A tyrosine on a helix, beside a leucine and two aspartates, marked the site on the target, a growth inhibitor from Pleurocapsales (the sequence may be a single domain of it). A short strand lay nearby, with lysines in the loop before it and an aspartate in the loop after it. The binder was a 125-residue nanobody. All structures here were predicted, and every verdict on binding was computed from them, not measured.

Target sequence: MNVQRGEIIRINLNPTSGREQQGKARPCLVISNSKFNHRRKMVIVLPITNTIKPKIKTLVPLPDNLSITGSVDTEQVRNLDLSDRWWKTTGVVLDQDLTDYMVGMLTTLLSC

Starting nanobody: DVQLVESGGGSVQAGGSLRLSCAASGKDSIIYGMGWFRQAPGKEREGVAAGLTYSPKTYYADSVKGRFTVSLDNAENTVYLQMNSLKPEDTALYYCAASLTPRTRLLSPSVWDYWGQGTQVTVSS

Folding the sequences together gives this model.
């Protein structure tokens, strides 16, 4: 499995419940490093939504010259088994500084 | 809405220094980039220096590299431009700009969402 940190992949997130981001082919930002992804056959991801709400700090808009549009939902982290889910690469890789920022936003939810 | 207020402009002799600052207000908006542009009479607005709130990377026009330094204070939503070894050709109205989206090509005027009113810098021989 050759999935890297900062890569956007499409993945079947279902089943989900309530306000969880859902979808059979949801674009997701991979935030787990390549060593983890390879050894565990897992990815830790943040889903991407079509919603753009500039006032919400945890909903970070994507750069506007990518083939994927929308915002990264840094609140809705998932750890997913790629060996048992449909997924596909998009070929888009975000700058690592921006990926670090996304992880930083998630971390604010985990700190006291 | 974001409001940008520049300060620090003025008159100086060639070889001197000035420091510009620009504070952004508008607590409903997250800023991902800030930068400086300038416009001399009869010329088009050009990018001078810019930075990103999430990256240490900075960007400079070739004409100012080595003389100007841009820096961001994310806690205060403020961008600074330290201008050293000033030349008469640096004389211009200097504008602050802010972006609400992560951007590339930061020295292009087209990627910026908000602009300040400008502060005059005059460098005499």
């Amino acid at each position: 499995m050759n999935v890297q940190r900062g890569e956007i992949i499409r993945i079947n997130l279902n089943p989900t419940s309530g306000r969880e981001q859902q979808g059979k082919a949801r674009p997701c930002l991979v935030i787990s490093n390549s060593k983890f992804n390879h050894r565990r056959k897992m990815v830790i991801v943040l889903p991407i939504t079509n919603t753009i709400k500039p006032k919400i700090k945890t909903l970070v808009p994507l750069p506007d010259n990518l083939s994927i549009t929308g915002s990264v939902d840094t609140e809705q982290v998932r750890n997913l088994d790629l060996s048992d889910r449909w997924w596909k690469t998009t070929g888009v890789v975000l700058d690592q500084d921006l990926t670090d920022y996304m992880v930083g936003m998630l971390t604010t939810l985990l700190s006291c | 809405d974001v409001q940008l207020v520049e300060s620090g402009g003025g008159s100086v002799q060639a070889g001197g220094s000035l420091r510009l600052s620009c504070a952004a207000s508008g607590k409903d908006s997250i800023i991902y980039g800030m930068g400086w542009f300038r416009q001399a009479p009869g010329k088009e607005r050009e990018g001078v220096a810019a930075g990103l709130t999430y990256s240490p990377k900075t960007y400079y026009a070739d004409s100012v590299k080595g003389r100007f330094t841009v820096s961001l204070d994310n806690a205060e939503n403020t961008v600074y431009l330290q201008m050293n070894s000033l030349k008469p050709e640096d004389t211009a109205l200097y504008y602050c700009a802010a972006s609400l989206t992560p951007r590339t090509r930061l020295l292009s005027p087209s990627v910026w969402d908000y602009w300040g009113q400008g502060t005059q810098v005059t460098v005499s021989s």

Numbering runs sequentially along each chain and follows no antibody scheme. At the start, D28 and I30 in the binder's CDR1 lay against target K55 and K57, while binder Y32 covered target V60, P61 and Y101. In CDR2, Y54 rested on the target helix at D97, L98 and Y101, S55 hydrogen-bonded to target D97, and the binder's own K57 formed salt bridges with target D95 and D97. In CDR3, P102 met target P61, P63 and L98, and R103 paired with target D64. Each round made swaps in the parent sequence, the best binder up to that point.

Round 1 was S29Y, and the variant was expected to surpass the parent sequence in binding the target. The serine in CDR1 had made no steady contact, whereas the tyrosine reached target K55. A ring can lie along the hydrocarbon stem of a lysine, which probably explained the gain. Y29 was carried forward.

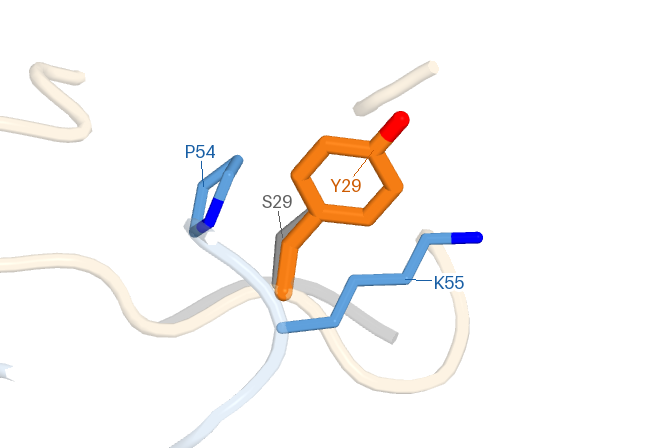
S29Y near target P54 and K55, with the old side chain in gray, the new one in orange and the target's residues in blue. The close-ups each come from a single predicted structure, whose polar contacts are dashed; only those that persist from model to model count as bonds in the text.

In round 2, Y29F+L52S made the binder worse at holding the target, according to the prediction. F29 lost the contact with target K55, although binder D28 gained a salt bridge to that lysine. Position 52 in CDR2 had no steady contact before or after. The tyrosine's hydroxyl may have helped to place the ring, but L52S could also have disturbed CDR2. Neither swap was kept.

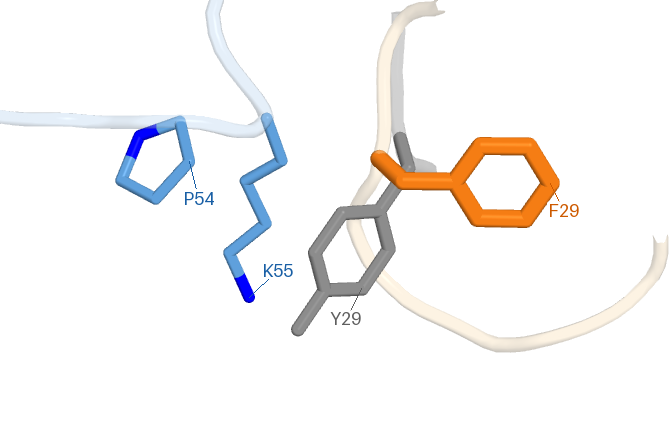
Y29F with target P54 and K55.

Round 3 brought T101I+R103T, and predicted affinity rose relative to the parent sequence. In CDR3, T101 had only grazed the target from P61 to D64, while I101 settled against P61 and D64. T103 replaced the arginine's salt bridge to target D64 with a hydrogen bond, and binder R105 took over the charge pairing. Binder P102 also gained contact with target L62, though binder K57 lost its bridge to D95. CDR3 seemed to fit more closely overall, and both swaps were kept without either being tested alone.

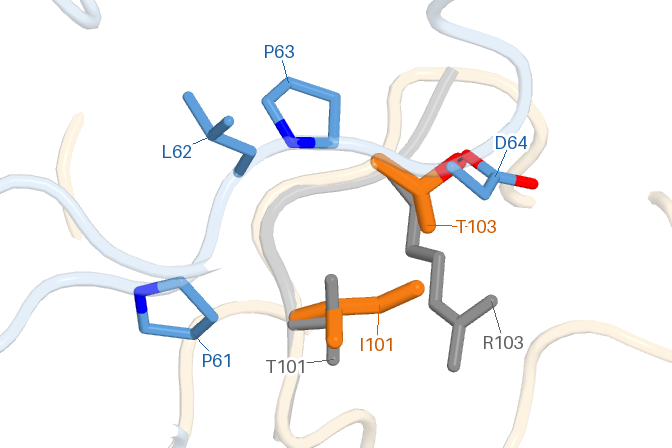
T101I+R103T with target P61, L62, P63 and D64.

Given I30V in round 4, the variant was expected to bind about as well as the parent sequence. Both residues lay against target K57 and made a backbone-to-backbone hydrogen bond with target P54. The isoleucine's extra carbon apparently added little, and the parent sequence stayed as it was.

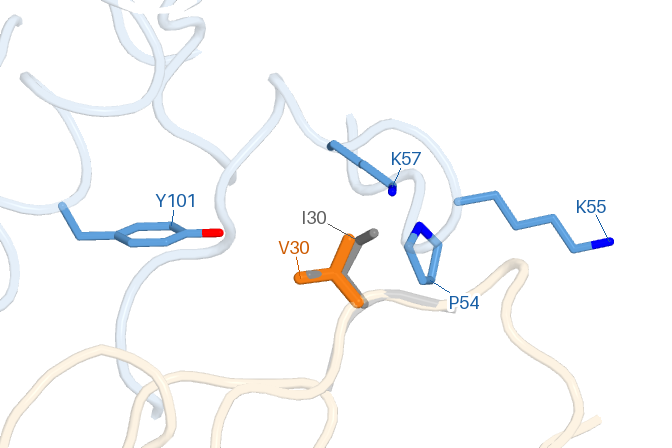
I30V with target P54, K55, K57 and Y101.

Round 5 tested Y29I+P102A, which the prediction made far worse at holding the target. In the parent sequence, Y29 lay on target P54 and K55, and P102 nestled among target P61, L62, P63 and L98. The variant could not be placed reliably, so its contacts were unknown. Losing a ring from both CDR1 and CDR3 may have removed too much fitted surface, and proline also restrains a loop's shape. The pair was dropped.

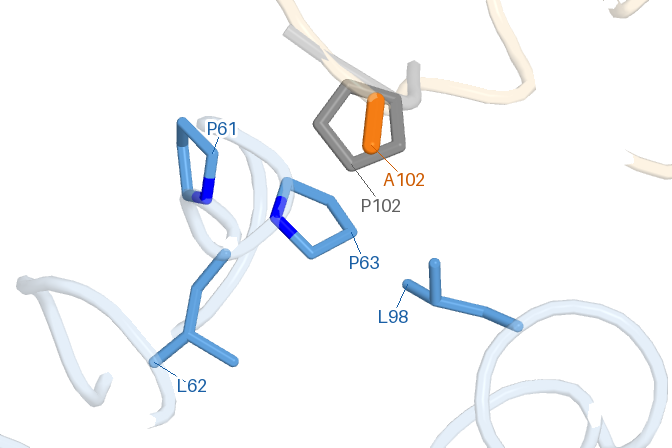
P102A with target P61, L62, P63 and L98.

After Y54N in round 6, modelled affinity fell sharply. The tyrosine had covered D97, L98 and Y101 on the target helix, whereas the asparagine merely brushed target K57, Y101 and M105. Binder L52 and T53 picked up contacts with target Y101, but Y29 left target P54 and K55, and I30 lost its backbone hydrogen bond while gaining contact with K55. A small polar side chain seemed unable to replace the broad ring, with effects reaching into CDR1. Y54 stayed.

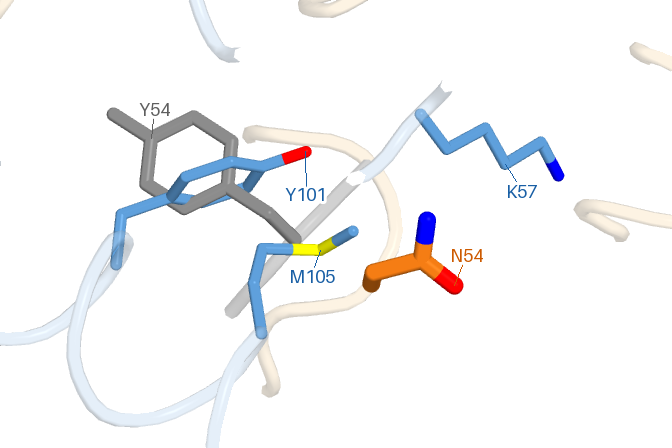
Y54N with target K57, Y101 and M105, the old binder laid onto the new pose.

With I101L+P102W in round 7, the variant was expected to fall far short of the parent sequence. The original pair had fitted along target P61 to D64, with the proline also reaching L98, but the variant had no trustworthy placement. Tryptophan was plausibly too bulky for the proline's niche, although the leucine's different branching could have contributed. Both swaps were discarded.

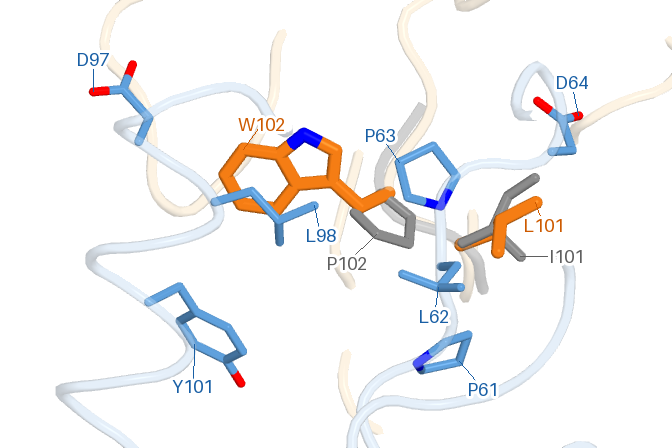
I101L+P102W with target P61, L62, P63, D64, D97, L98 and Y101.

In round 8, R105D left the binder worse at holding the target in the prediction. The arginine's salt bridge to target D64 vanished, the aspartate found no steady partner, and binder P102 lost touch with target L62. A positive charge facing this acidic loop probably helped to hold CDR3 in place. R105 was retained.

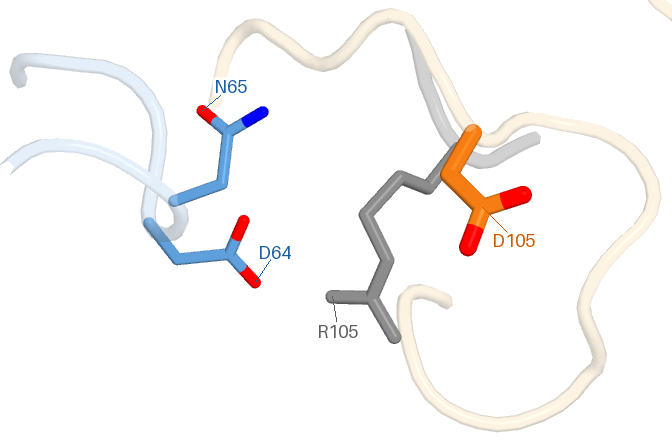
R105D with target D64 and N65.

Round 9 introduced Y32F+W112Y, and computed affinity increased over the parent sequence. F32 covered target V60, P61 and Y101 just as the tyrosine had, and position 112 in CDR3 had no steady contact in either form. Binder K27 gained a backbone hydrogen bond to target K57, while I30 lost its own to target P54. Shedding a hydroxyl may have suited this largely nonpolar patch, but the contacts did not show which swap helped. Both were carried forward.

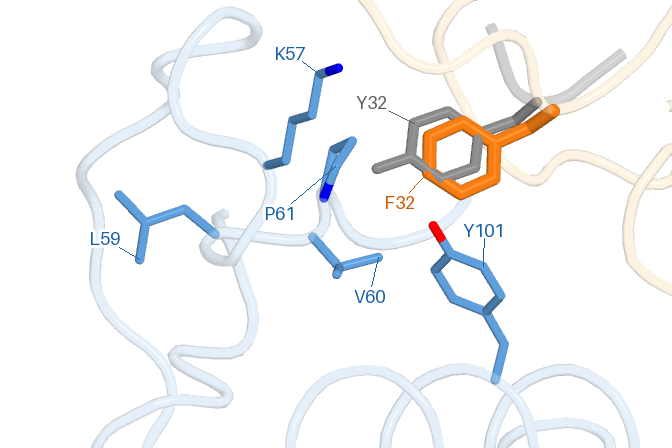
Y32F with target K57, L59, V60, P61 and Y101.

Given D28S+I101Y in round 10, the variant was expected to bind less well than the parent sequence. D28 had rested against target K55, whereas the serine only skimmed P54, K55 and K57. The new tyrosine at binder position 101 kept contact with target P61 but lost D64, perhaps because a flat ring fitted less well than a compact branched chain. The cost could not be divided between the swaps, and neither was kept.

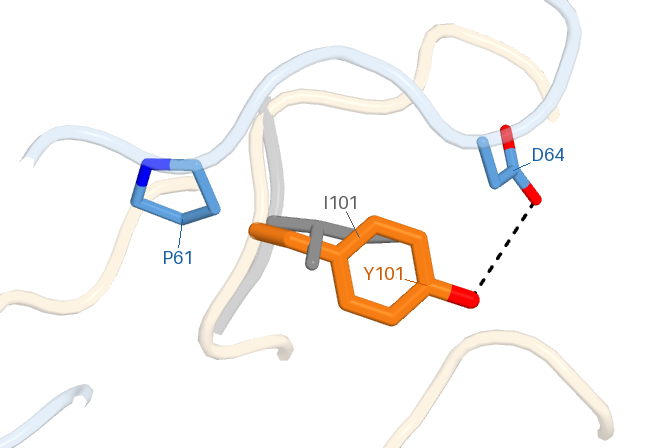
I101Y with target P61 and D64.

Round 11 tried F32V+I101K, which by prediction made the binder much worse at holding the target. V32 still touched target Y101 but no longer reached V60 or P61. K101 lay against target P61 and D64 without forming a salt bridge. The hydrogen bonds from binder K27 and T103 disappeared, as did the contact of P102 with target L62. Valine was probably too short to span strand and helix, though the lysine may have shared the blame. The pair was set aside.

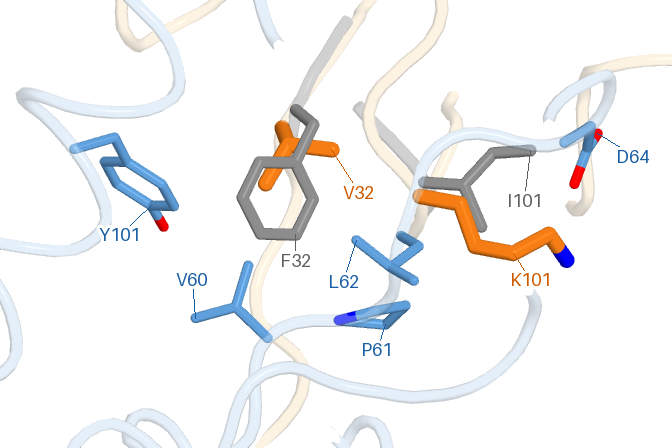
F32V+I101K with target V60, P61, L62, D64 and Y101.

Following Y54H in round 12, predicted affinity dropped steeply. The binder shifted, and the histidine lay on target M105 instead of D97, L98 and Y101. Binder L52, T53 and K57 made new contacts with the helix, but S55 came off target D97 and K27 lost its hydrogen bond. Like asparagine, histidine seemed too small or too polar to hold the tyrosine's place. Y54 again stayed.

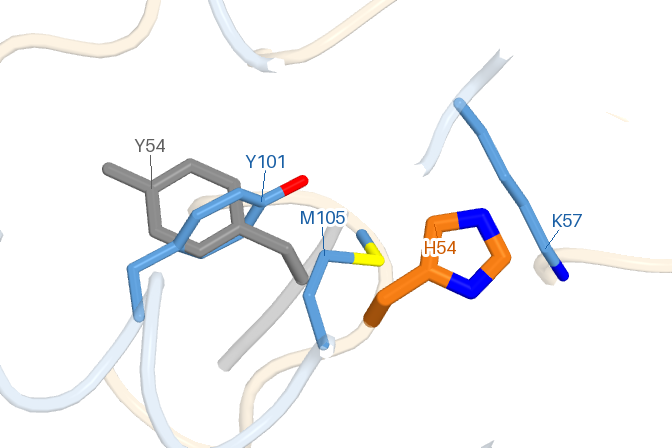
Y54H with target K57, Y101 and M105, the old binder laid onto the new pose.

With D28Q+I30E in round 13, the variant was expected to roughly equal the parent sequence. Q28 traded the aspartate's contact with target K55 for glancing ones. E30 formed a salt bridge with target K57, where the isoleucine had simply rested, and both touched and hydrogen-bonded to target Y101. These polar gains may have been offset by the cost of displacing water or by the loss at position 28. The parent sequence was unchanged.

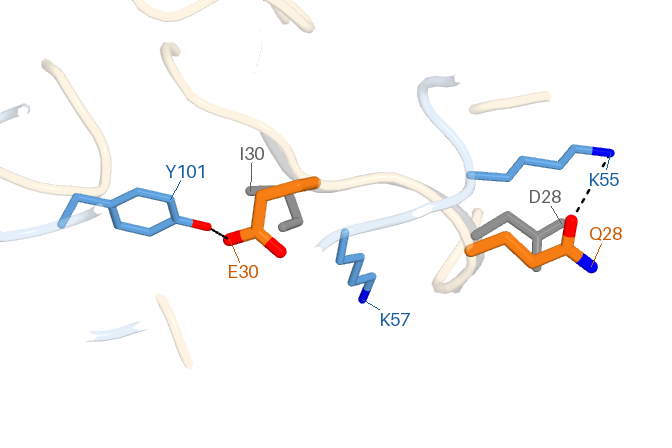
D28Q+I30E with target K55, K57 and Y101.

Round 14 was S55D, and the model made this binder far worse at holding the target. The serine's hydrogen bond to target D97 gave way to two negative charges close together, and binder K57 lost its salt bridge to D97. Repulsion, along with the disturbed lysine pairing, was the likely cause. S55 was retained.

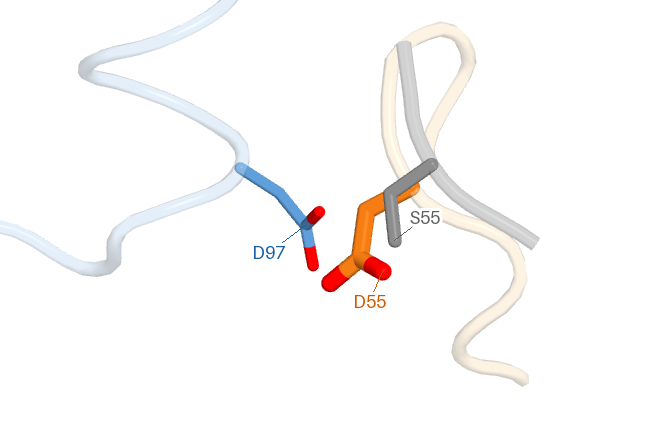
S55D with target D97.

After S55N+L100V in round 15, computed affinity was far below that of the parent sequence. N55 preserved the hydrogen bond to target D97, and position 100 in CDR3 remained only lightly in contact. Yet binder K57 again lost its bridge to D97, F32 left target P61, and I101 left target D64, while I30 gained contact with target Y101. Anything larger than serine may crowd position 55, even without a charge, although L100V could have caused some of the losses. Neither swap was kept.

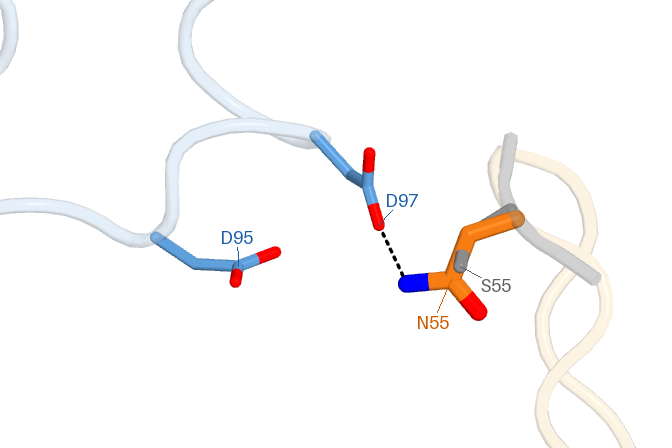
S55N with target D95 and D97.

Given D28A+I30Q in round 16, the variant was expected to bind about as well as the parent sequence. A28 only brushed target P54, K55 and K57, giving up the aspartate's firmer contact with K55, while Q30 lay against target K57 as the isoleucine had. Both CDR1 positions appeared tolerant, but the swaps were not adopted.

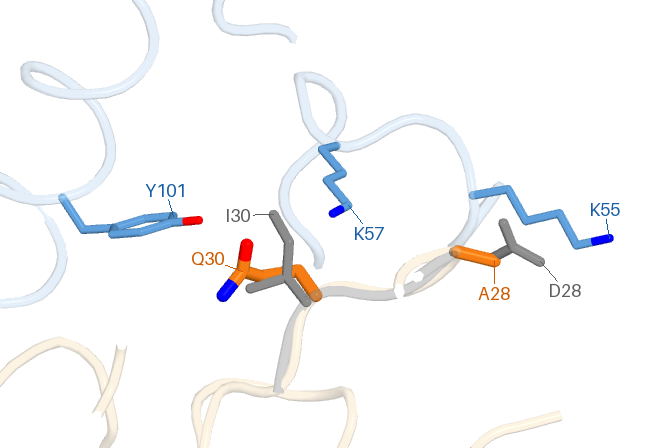
D28A+I30Q with target K55, K57 and Y101.

In round 17, D28Y+L100F was predicted to make the binder worse at holding the target. Y28 kept the contact with target K55, and F100 grazed target P61 much as the leucine had. Binder K27 lost its backbone hydrogen bond to target K57. The added bulk brought no new contact, but the cause of the decline was otherwise unclear. The pair was dropped.

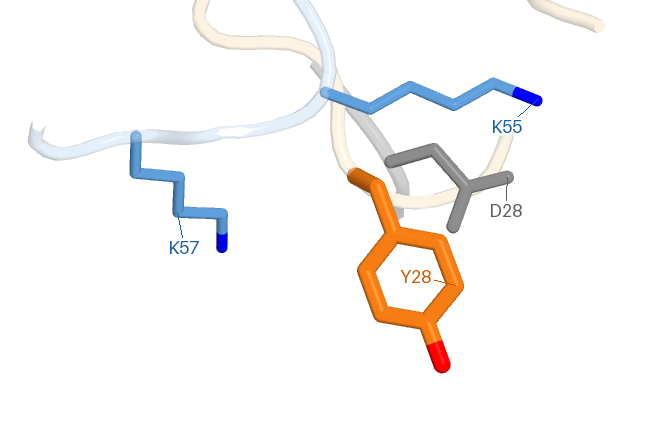
D28Y with target K55 and K57.

The best design overall came from round 9 and carried S29Y+Y32F+T101I+R103T+W112Y. It was predicted to bind far better than the starting nanobody, with a confidently modelled interface in which binder K57 again paired with both target D95 and D97.

Final nanobody: DVQLVESGGGSVQAGGSLRLSCAASGKDYIIFGMGWFRQAPGKEREGVAAGLTYSPKTYYADSVKGRFTVSLDNAENTVYLQMNSLKPEDTALYYCAASLIPTTRLLSPSVYDYWGQGTQVTVSS

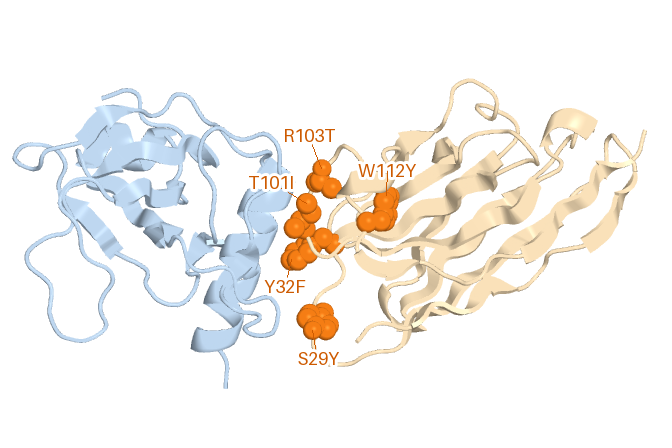
The whole final complex, with the target in pale blue, the binder in pale orange and the side chains that differ from the start as orange spheres.

Against this target, the predictions favored rings over the nonpolar center of the site: binder Y54 on the helix at D97, L98 and Y101, F32 spanning target V60, P61 and Y101, and P102 between the P61 to P63 stretch and L98, with a branched hydrophobic I101 alongside. The acidic edges were best met by a small neutral hydrogen-bonding residue and a positive charge together, binder S55 and K57 at target D95 and D97, and binder T103 and R105 at target D64. At the lysine-bearing loop, the predictions favored Y29 against target P54 and K55, while binder positions 28 and 30 accepted several side chains without gain.

The clearest things to avoid, each tested alone, were a smaller polar residue at binder position 54 and a negative charge at 55 or 105. On the weaker evidence of paired swaps, the predictions also disfavored replacing Y29 or P102, shrinking F32, enlarging S55, changing L100, and putting a ring or a charge at binder position 101.